# Computed Effects of Nanobody Mutations against an Alphaproteobacterial Ferroxidase

The target is a ferroxidase from Alphaproteobacteria, possibly a single domain of it: MSLDESQFHEIADTFLDELFDHLDEQIGDRADVDMEDGILNVELDAGGTYIINKHAPNKQIWLASPKSGASHYEYKDERWIGTRDGADLQNRLAEELNVTLS

The starting binder is a nanobody, with residues numbered sequentially along the chain: QVQLQESGGGSVQAGGSLKLSCAASGRVLSILSMGWFRQAPGQDREFVATILGLDLTVYADSVKGRFTISRDNAKNTGYLQMNSLKPEDTAVYYCAAYVLLEGEYEEYEDYWGQGTQVTVSS

The two are predicted to dock like this:
């Protein structure tokens, strides 16, 4: 099942807003968690910056990680799944940032 | 289908500079993101830098402030400017790219280059 443009934006924006809230709550004391113009930035006090944003032309969410580099996620079965390795975006972030996101 | 070719490696004294290039050729409609990784003998591959689209960049802490990633859309080429090089920067540097392929339908794939050696001596 494929998403149309409007469905993609609604689902992705909801996901990013919820991710922002969860990260700010859990790591706001050790990171600067910010959302501006649909780009989620996580700047760790210990060093390193994460960028998570939408890429509308291919209906993906993109992650740039200072540990793992760039990765790209498609919406499948109510989850954001990596195109390269099938990894769940929330699971990757949870592991790398040492947080609980589900 | 697509090949990534790194160039610009070589030997340099500590404190020196090198500029790596990564040229994409083949069935490339567009390059969506590019990045650099490096691997020293006996070590795991290490993330160095990535550029999402045209201007969103992320760097490993060990290279931030010394390395700059960039790209030239017209040439389907990415670059890594490496300044203030240290012996610990010695490694094979690999380019990686997320590519939209030229074809009948949209197809996105990841590609890796063959690597280029960078050696920094004291």
């Amino acid at each position: 099942m494929s998403l149309d443009e409007s469905q993609f934006h609604e689902i992705a924006d909801t996901f990013l807003d919820e991710l922002f809230d969860h990260l700010d709550e859990q790591i706001g004391d050790r990171a600067d968690v910010d959302m501006e113009d649909g780009i989620l930035n996580v700047e760790l006090d210990a060093g390193g910056t994460y960028i998570i944003n939408k890429h509308a032309p291919n209906k993906q969410i993109w992650l740039a990680s200072p540990k793992s580099g760039a990765s790209h996620y498609e919406y499948k079965d109510e989850r954001w799944i990596g195109t390269r390795d099938g990894a769940d975006l929330q699971n990757r972030l949870a592991e790398e940032l040492n947080v609980t996101l589900s | 289908q697509v090949q990534l070719q790194e160039s610009g490696g070589g030997s340099v004294q500590a404190g020196g500079s090198l500029k790596l290039s990564c040229a994409a050729s083949g069935r490339v409609l567009s390059i969506l993101s590019m990045g650099w990784f490096r691997q020293a003998p006996g070590q795991d591959r290490e993330f160095v830098a990535t550029i999402l689209g045209l201007d969103l960049t992320v760097y490993a802490d060990s290279v931030k402030g010394r390395f700059t990633i960039s790209r030239d859309n017209a040439k389907n080429t990415g670059y890594l400017q490496m300044n203030s090089l240290k012996p610990e920067d010695t490694a094979v540097y690999y380019c990686a790219a997320y590519v939209l392929l030229e074809g009948e339908y949209e197809e996105y794939e990841d590609y890796w280059g063959q690597g280029t050696q960078v050696t920094v001596s004291s």

Nothing here was measured in a binding experiment; every structure and every effect described below was computed by a structure prediction model.

## 1. Gly53→Trp with Val99→Ile

The first mutant combined Gly53→Trp in CDR2 with Val99→Ile in CDR3, and the result was a large predicted loss against the starting design. Gly53 had only grazed the target's Trp62, whereas Trp53 packed against both His55 and Trp62 of the target. Val99 had no steady target contact, and neither did Ile99. Elsewhere, the binder's Phe47 gained the target's Ser65 and Tyr98 gained Trp62, but Leu52 lost its packing on Trp62. The bulky new indole may have crowded Leu52 away from that shared surface, although the two mutations were not separated. The starting design remained the current lead.

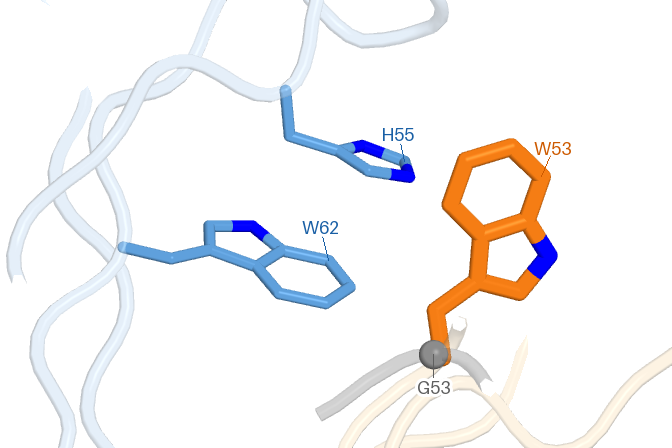
Close-up of Gly53→Trp, with the old side chain in gray, the new one in orange and the target's His55 and Trp62 in blue. Here and below, any dashes link polar atoms that lie close in one sampled model; the text follows the consensus of the predictions, so the two can differ.

## 2. Leu52→Tyr with Thr57→Arg and Tyr98→His

Leu52→Tyr and Thr57→Arg, both in CDR2, were joined by Tyr98→His in CDR3; the mutant showed a large predicted loss. In the current lead, Leu52 packed on the target's Trp62 and Ala64, Thr57 made only slight contact with Ile51, and Tyr98 both hydrogen-bonded to Gln60 and packed on Gln60 and His72. The model could not place the mutant reliably on the target, so no new contacts can be read. Replacing greasy Leu52 with a larger, more polar side chain may have suited its nonpolar surroundings poorly, but the result belongs to all three mutations together. None was carried forward.

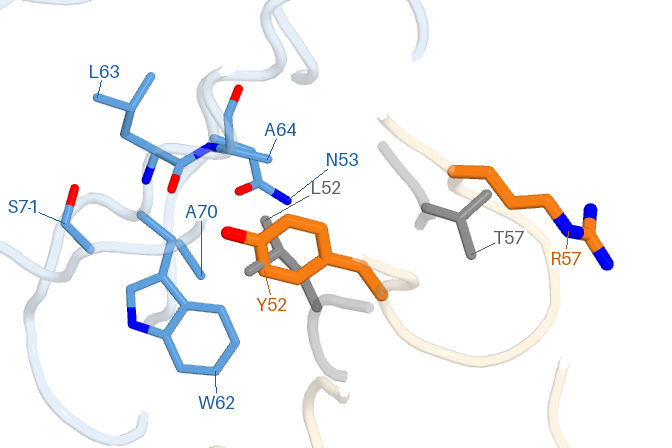
Close-up of Leu52→Tyr and Thr57→Arg, with the target's Asn53, Trp62, Leu63, Ala64, Ala70 and Ser71.

## 3. Leu52→Met

Leu52→Met was made alone in CDR2 and brought a clear predicted gain. The original leucine packed on the target's Trp62 and Ala64. Methionine kept both contacts and added Leu63, giving the binder a slightly broader nonpolar footprint. A plausible reason is that methionine is long and flexible while remaining hydrophobic, which suits a surface formed by an aromatic ring and small or aliphatic side chains. Because nothing else changed, the effect can be assigned to this mutation. Met52 was carried forward in the new current lead.

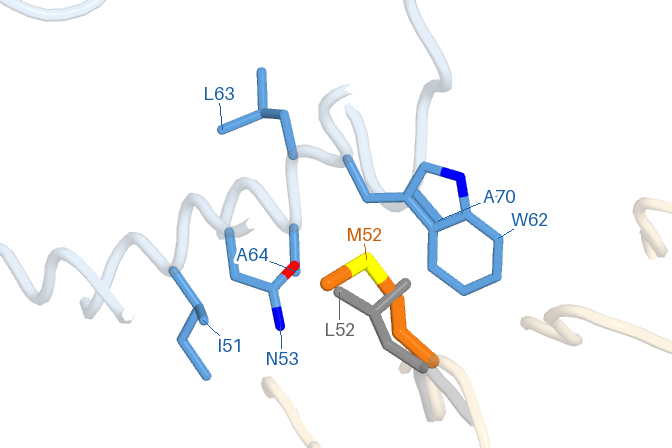
Close-up of Leu52→Met, with the target's Ile51, Asn53, Trp62, Leu63, Ala64 and Ala70.

## 4. Leu32→Val with Val58→His and Tyr98→Ala

This mutant changed one residue in each CDR: Leu32→Val in CDR1, Val58→His in CDR2 and Tyr98→Ala in CDR3. A large predicted loss followed. Before the change, Leu32 packed on the target's Trp62, Val58 packed on Ile51, Ala64 and Pro66, and Tyr98 hydrogen-bonded to Gln60 while packing on Gln60 and His72. The mutant had no dependable placement, leaving its own contacts unknown. Alanine lacks both the ring and the hydroxyl of Tyr98, so losing those interactions may have contributed, as may the more polar histidine at position 58. The individual shares cannot be separated, and the current lead was unchanged.

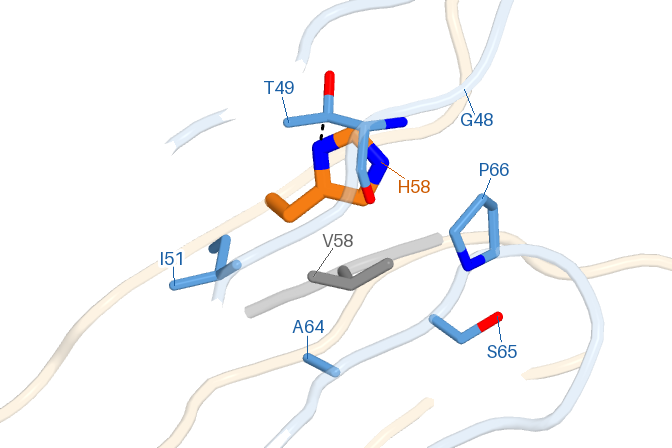
Close-up of Val58→His, with the target's Gly48, Thr49, Ile51, Ala64, Ser65 and Pro66.

## 5. Leu29→Ser with Val58→Leu

Leu29→Ser in CDR1 was paired with Val58→Leu in CDR2, and the model returned a large predicted loss. Neither Leu29 nor Ser29 had a steady target contact. At position 58, valine had packed on the target's Ile51, Ala64 and Pro66; leucine retained Ala64 and picked up Ser65, but gave up Ile51 and Pro66. The framework residue Phe47 also lost its packing on Lys67. The reduced nonpolar contact may be part of the explanation, but the pairing leaves the responsible mutation unresolved. Both were dropped.

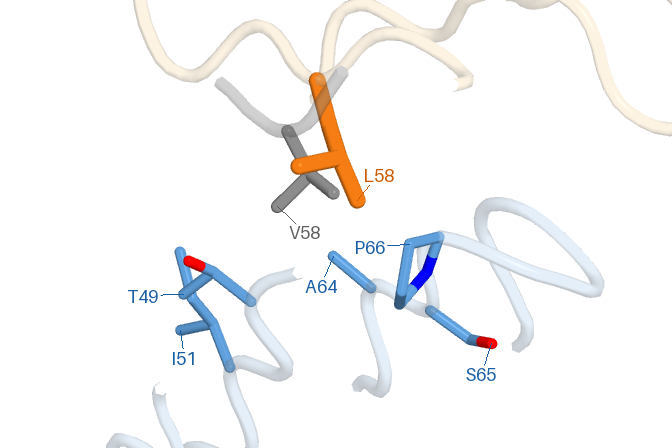
Close-up of Val58→Leu, with the target's Thr49, Ile51, Ala64, Ser65 and Pro66.

## 6. Gly53→Phe with Val58→Ala

Two CDR2 mutations, Gly53→Phe and Val58→Ala, together gave another large predicted loss. Phe53 turned a glancing contact with the target's Trp62 into packing on Lys54, His55 and Trp62. Ala58, by contrast, held none of valine's contacts with Ile51, Ala64 and Pro66. Farther away, the binder's Phe47 lost Lys67, and Tyr98 no longer packed on Gln60. Alanine is probably too small to fill the space occupied by Val58, and the new aromatic contacts at position 53 did not make up for the overall change. Neither mutation entered the current lead.

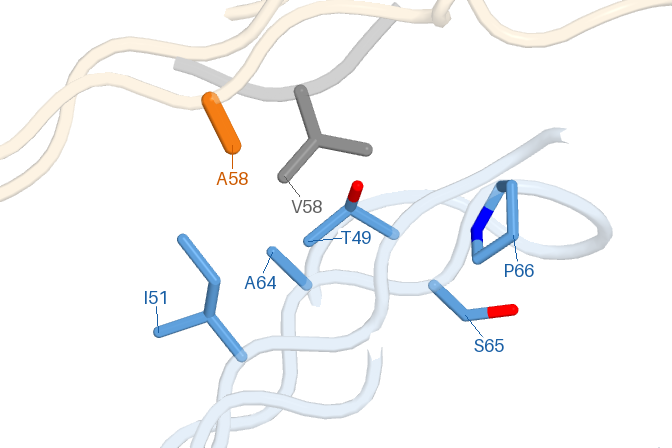
Close-up of Val58→Ala, with the target's Thr49, Ile51, Ala64, Ser65 and Pro66.

## 7. Leu32→Met with Ser33→Asp

Neighboring CDR1 residues changed here, Leu32→Met and Ser33→Asp, and the pair produced a clear predicted gain. Met32 kept leucine's packing on the target's Trp62, and Asp33 kept serine's hydrogen bond to His72. Val58 gained Ser65 and Tyr108 gained His55, while three contacts were lost: Thr50 with Ala70, Met52 with Leu63, and Tyr98's packing on Gln60. Aspartate's negative charge may suit a position beside histidine, which can carry a positive charge. The data do not show whether one mutation or both drove the gain. Met32 and Asp33 joined Met52 in the new current lead.

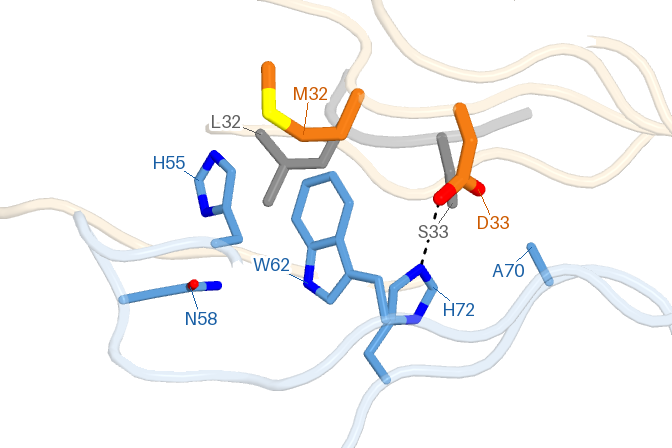
Close-up of Ser33→Asp and Leu32→Met, with the target's His55, Asn58, Trp62, Ala70 and His72.

## 8. Tyr98→Asn

Tyr98→Asn, a single CDR3 mutation, caused a large predicted loss. In the current lead, Tyr98 hydrogen-bonded to the target's Gln60 and packed on Trp62 and His72. Asn98 retained only the packing on His72. Some contacts appeared elsewhere: Asp33 with Ala70, Met52 with Leu63, and Asp110 packing on Arg84. Others disappeared: Phe47 with Lys67 and Ser68, and Val58 with Ser65. The likely problem is that asparagine is smaller and has no aromatic ring to lay against Trp62. With no accompanying mutation, the loss can be traced to this substitution, and Tyr98 stayed.

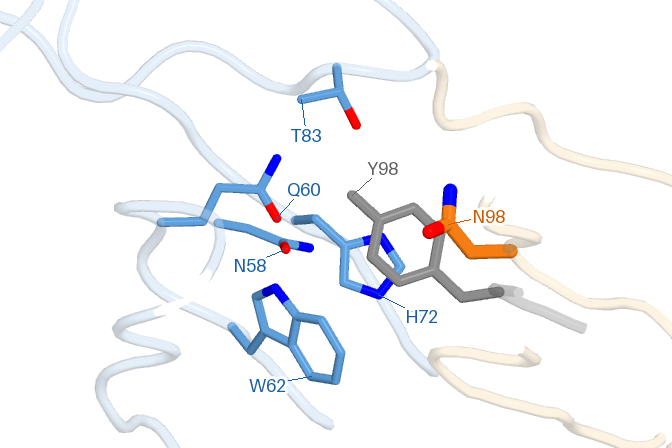
Close-up of Tyr98→Asn, with the target's Asn58, Gln60, Trp62, His72 and Thr83.

## 9. Leu54→Gly with Leu56→Phe and Val58→Leu

Three CDR2 mutations, Leu54→Gly, Leu56→Phe and Val58→Leu, left the prediction essentially unchanged. Leu54 had only brushed the target's Ile39, and Gly54 had no steady contact. Phe56 preserved leucine's packing on Ile51. Leu58 kept Ala64 but lost Ile51, Ser65 and Pro66. In compensation, Asp33 and Met52 each gained Ala70, and Asp110 gained a hydrogen bond to Thr83, although Met52 lost Trp62. These exchanges may have roughly balanced, but the separate effects could still be hiding one another. With no predicted advantage, the mutant did not replace the current lead.

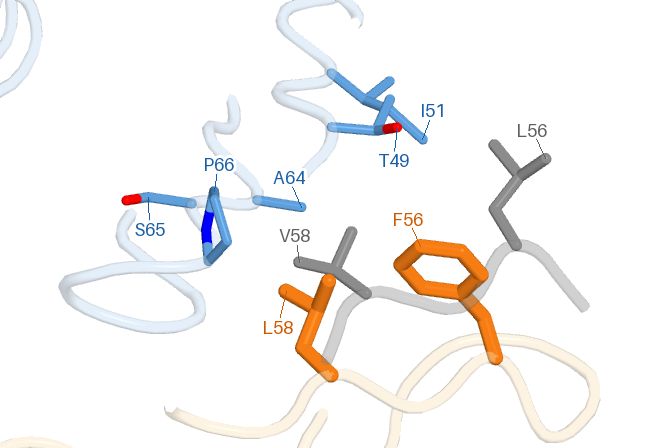
Close-up of Val58→Leu and Leu56→Phe, with the target's Thr49, Ile51, Ala64, Ser65 and Pro66.

## 10. Tyr108→Gly

Removing the side chain at one CDR3 position, Tyr108→Gly, led to a large predicted loss. Tyr108 had packed on the target's His55 and Asn58; Gly108 kept no more than a faint contact with Asn58. The binder's Val58 also lost Ser65. Glycine has no side chain with which to replace the tyrosine's broad aromatic surface, which offers a simple explanation for the result. As the only mutation made, it can be held responsible for the loss. Tyr108 remained in the current lead.

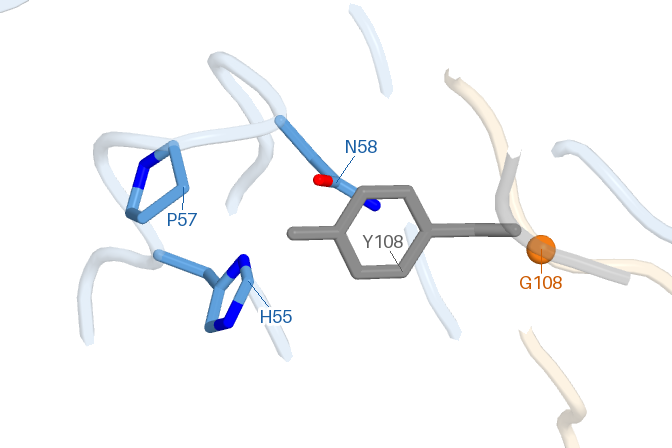
Close-up of Tyr108→Gly, with the target's His55, Pro57 and Asn58.

## 11. Tyr98→Gly with Tyr108→Phe and Asp110→Gln

Tyr98→Gly, Tyr108→Phe and Asp110→Gln altered three CDR3 contact residues at once, with a large predicted loss. The current lead used Tyr98 for a hydrogen bond to the target's Gln60 and packing on Trp62 and His72, Tyr108 for packing on His55 and Asn58, and Asp110 for a salt bridge with Arg84. The mutant's position on the target was too uncertain to interpret. Glutamine is neutral and cannot form that salt bridge, so lost charge pairing may have contributed alongside the lost tyrosine. The combination does not reveal how well Phe108 would do alone, and all three mutations were set aside.

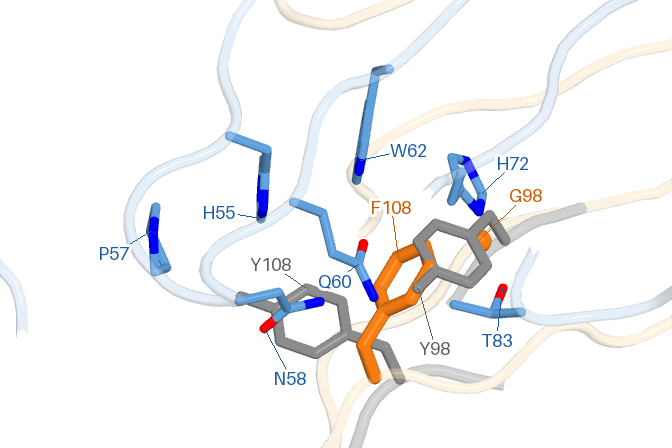
Close-up of Tyr108→Phe and Tyr98→Gly, with the target's His55, Pro57, Asn58, Gln60, Trp62, His72 and Thr83.

## 12. Asp110→Leu

Asp110→Leu was tested by itself in CDR3 and gave a large predicted loss. The aspartate had formed a salt bridge with the target's Arg84, while Leu110 made only marginal contact with the same residue. Val58 also lost Ser65. An uncharged, hydrophobic side chain cannot pair with arginine's positive charge, the most direct likely reason for the decline. This single change ties the predicted loss to position 110, and the current lead kept its aspartate.

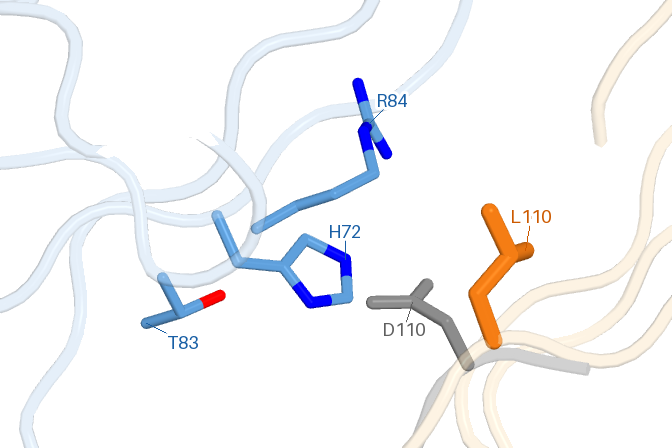
Close-up of Asp110→Leu, with the target's His72, Thr83 and Arg84.

## 13. Ser30→Arg with Gly53→Leu and Val58→Leu

Ser30→Arg in CDR1 was combined with Gly53→Leu and Val58→Leu in CDR2, yielding a clear predicted gain. Positions 30 and 53 had no steady target contacts before or after. Leu58 kept Ala64 and Ser65 and gained Gly69, but lost Ile51 and Pro66. Asp33 and Met52 both gained Ala70, and Asp110 gained a hydrogen bond to Thr83; Met52 lost Trp62 and Leu56 lost Ile51. The nonpolar Leu58 may fit this rearranged surface, yet Val58→Leu had brought no gain in two earlier combinations. It cannot be credited alone. Arg30, Leu53 and Leu58 were all carried forward in the new current lead.

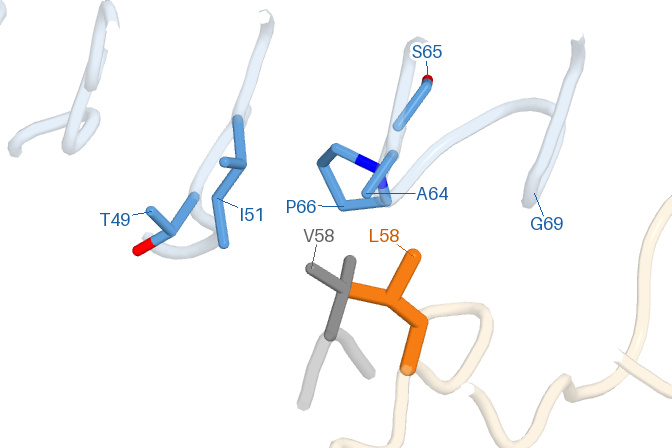
Close-up of Val58→Leu, with the target's Thr49, Ile51, Ala64, Ser65, Pro66 and Gly69.

## 14. Ala96→Tyr

Ala96→Tyr, alone in CDR3, produced a clear predicted loss. Ala96 had barely met the target's Arg84, whereas Tyr96 packed on it. That added contact came with the disappearance of Asp110's salt bridge to Arg84, and Leu58 also lost Ser65. The large tyrosine may have disturbed the charged pair by occupying space near the arginine. More contact from one residue was therefore not enough to improve the prediction. Ala96 was retained.

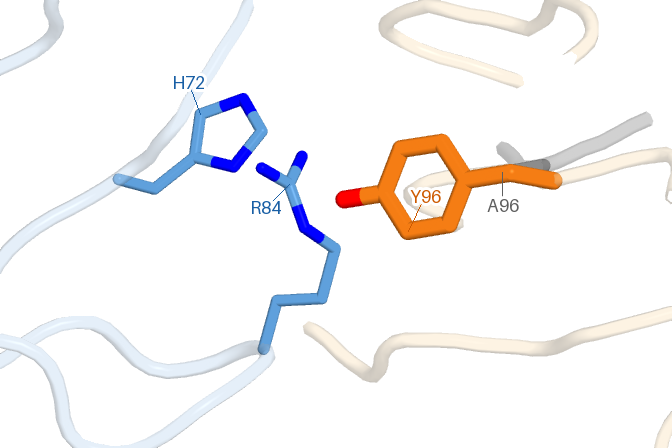
Close-up of Ala96→Tyr, with the target's His72 and Arg84.

## 15. Asp33→Phe with Tyr108→Val

Asp33→Phe in CDR1 and Tyr108→Val in CDR3 together resulted in a large predicted loss. Asp33 had hydrogen-bonded to the target's His72 and packed on Ala70, while Tyr108 had packed on His55 and Asn58. The model gave no trustworthy arrangement for the mutant, so replacement contacts cannot be described. Phenylalanine cannot supply aspartate's charge or side-chain hydrogen bond, and valine lacks tyrosine's aromatic ring; either deficit may have mattered. The current lead kept both original residues.

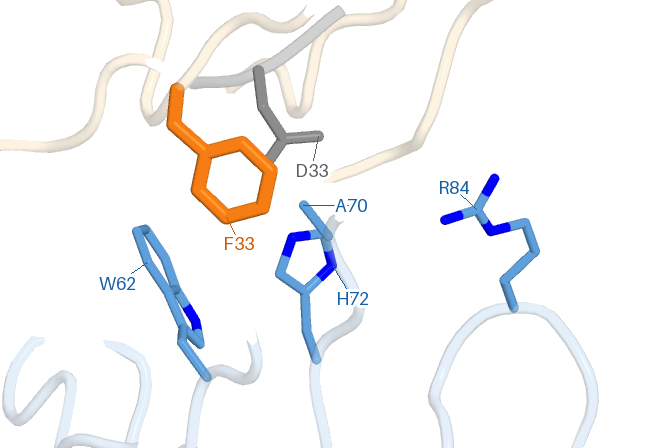
Close-up of Asp33→Phe, with the target's Trp62, Ala70, His72 and Arg84.

## 16. Leu53→Trp

The CDR2 mutation Leu53→Trp, made alone, gave a clear predicted loss. Neither leucine nor tryptophan had a steady contact with the target, and no other contact changes were recorded. The contacts therefore do not explain the result. Tryptophan's greater bulk could be unfavorable here, but that is only a tentative inference. Leu53 stayed in the current lead.

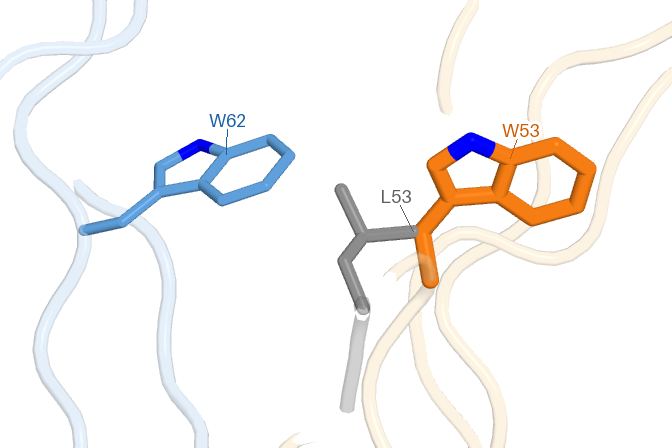
Close-up of Leu53→Trp, with the target's Trp62.

## 17. Tyr59→Phe with Ala97→Ser and Tyr98→Arg

Tyr59→Phe in CDR2, together with Ala97→Ser and Tyr98→Arg in CDR3, caused a large predicted loss. Tyr59 and Ala97 had made only slight contacts, with the target's Pro66 and Arg84 respectively. Tyr98 was more engaged, hydrogen-bonding to Gln60 and packing on Trp62 and His72. No reliable placement of the mutant emerged. Arginine brings positive charge and lacks an aromatic ring, so it may be a poor substitute for Tyr98, though the other two mutations could also have contributed. The current lead was left intact.

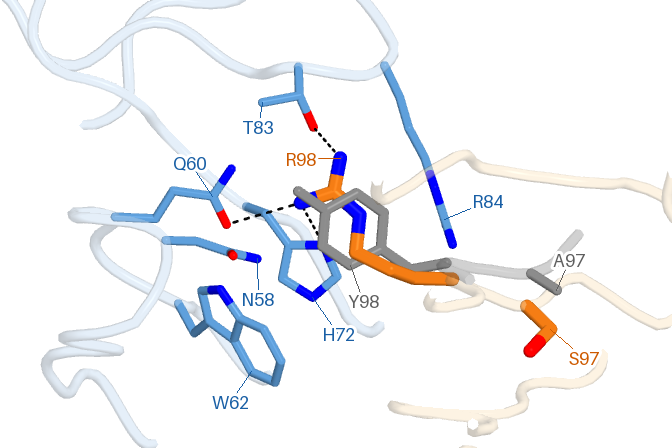
Close-up of Tyr98→Arg and Ala97→Ser, with the target's Asn58, Gln60, Trp62, His72, Thr83 and Arg84.

## The final lead

The best design overall was the mutant from section 13, which carried Arg30, Met32, Asp33, Met52, Leu53 and Leu58. It showed a large predicted gain over the starting nanobody, and the model placed it confidently on the target.

The final binder sequence is: QVQLQESGGGSVQAGGSLKLSCAASGRVLRIMDMGWFRQAPGQDREFVATIMLLDLTLYADSVKGRFTISRDNAKNTGYLQMNSLKPEDTAVYYCAAYVLLEGEYEEYEDYWGQGTQVTVSS

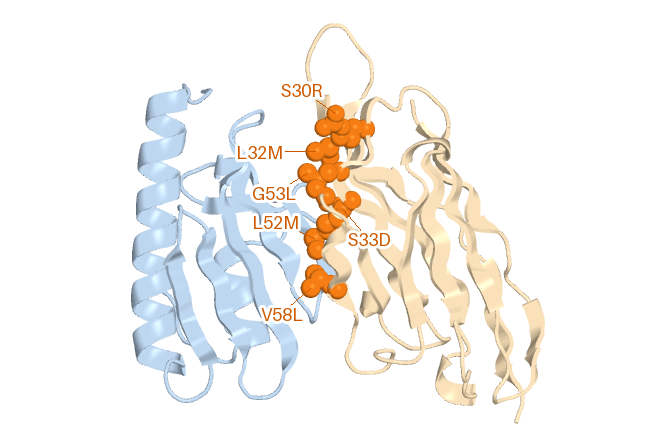
The whole final complex, with the target in pale blue, the binder in pale orange and the side chains that differ from the start shown as orange spheres.

## What this target wants from a binder

The predictions favored a nonpolar center flanked by specific polar and charged contacts. Met52 was the best-supported hydrophobic choice, since it improved on leucine when changed alone; in the final model it packed on the target's Ala64 and Ala70. Met32 packed on Trp62, but its benefit was never separated from that of Asp33. Position 58 called for a hydrophobic side chain of moderate size. Leucine appeared in the final lead, yet its effect varied with the accompanying mutations, while alanine and histidine occurred only in combinations that lost.

In CDR3, tyrosine was strongly favored at position 98, where it met Gln60, Trp62 and His72. Asparagine failed there on its own, and histidine, alanine, glycine and arginine all appeared in losing combinations. Tyr108 supplied aromatic packing on His55 and Asn58; glycine was clearly unfavorable, while phenylalanine and valine were tested only alongside other changes. Asp110 answered the positive charge of Arg84, and replacing it with leucine was costly. Asp33 similarly offered a negatively charged partner for His72, though with less certainty about its separate contribution.

Bulk deserves caution near these contacts. Tyrosine at position 96 coincided with loss of the Arg84 salt bridge, and tryptophan at position 53 was unfavorable even without a visible change in contacts. The predictions therefore favor keeping Tyr98, Tyr108 and Asp110, using flexible or compact hydrophobic side chains in the center, and judging an added contact by what it displaces.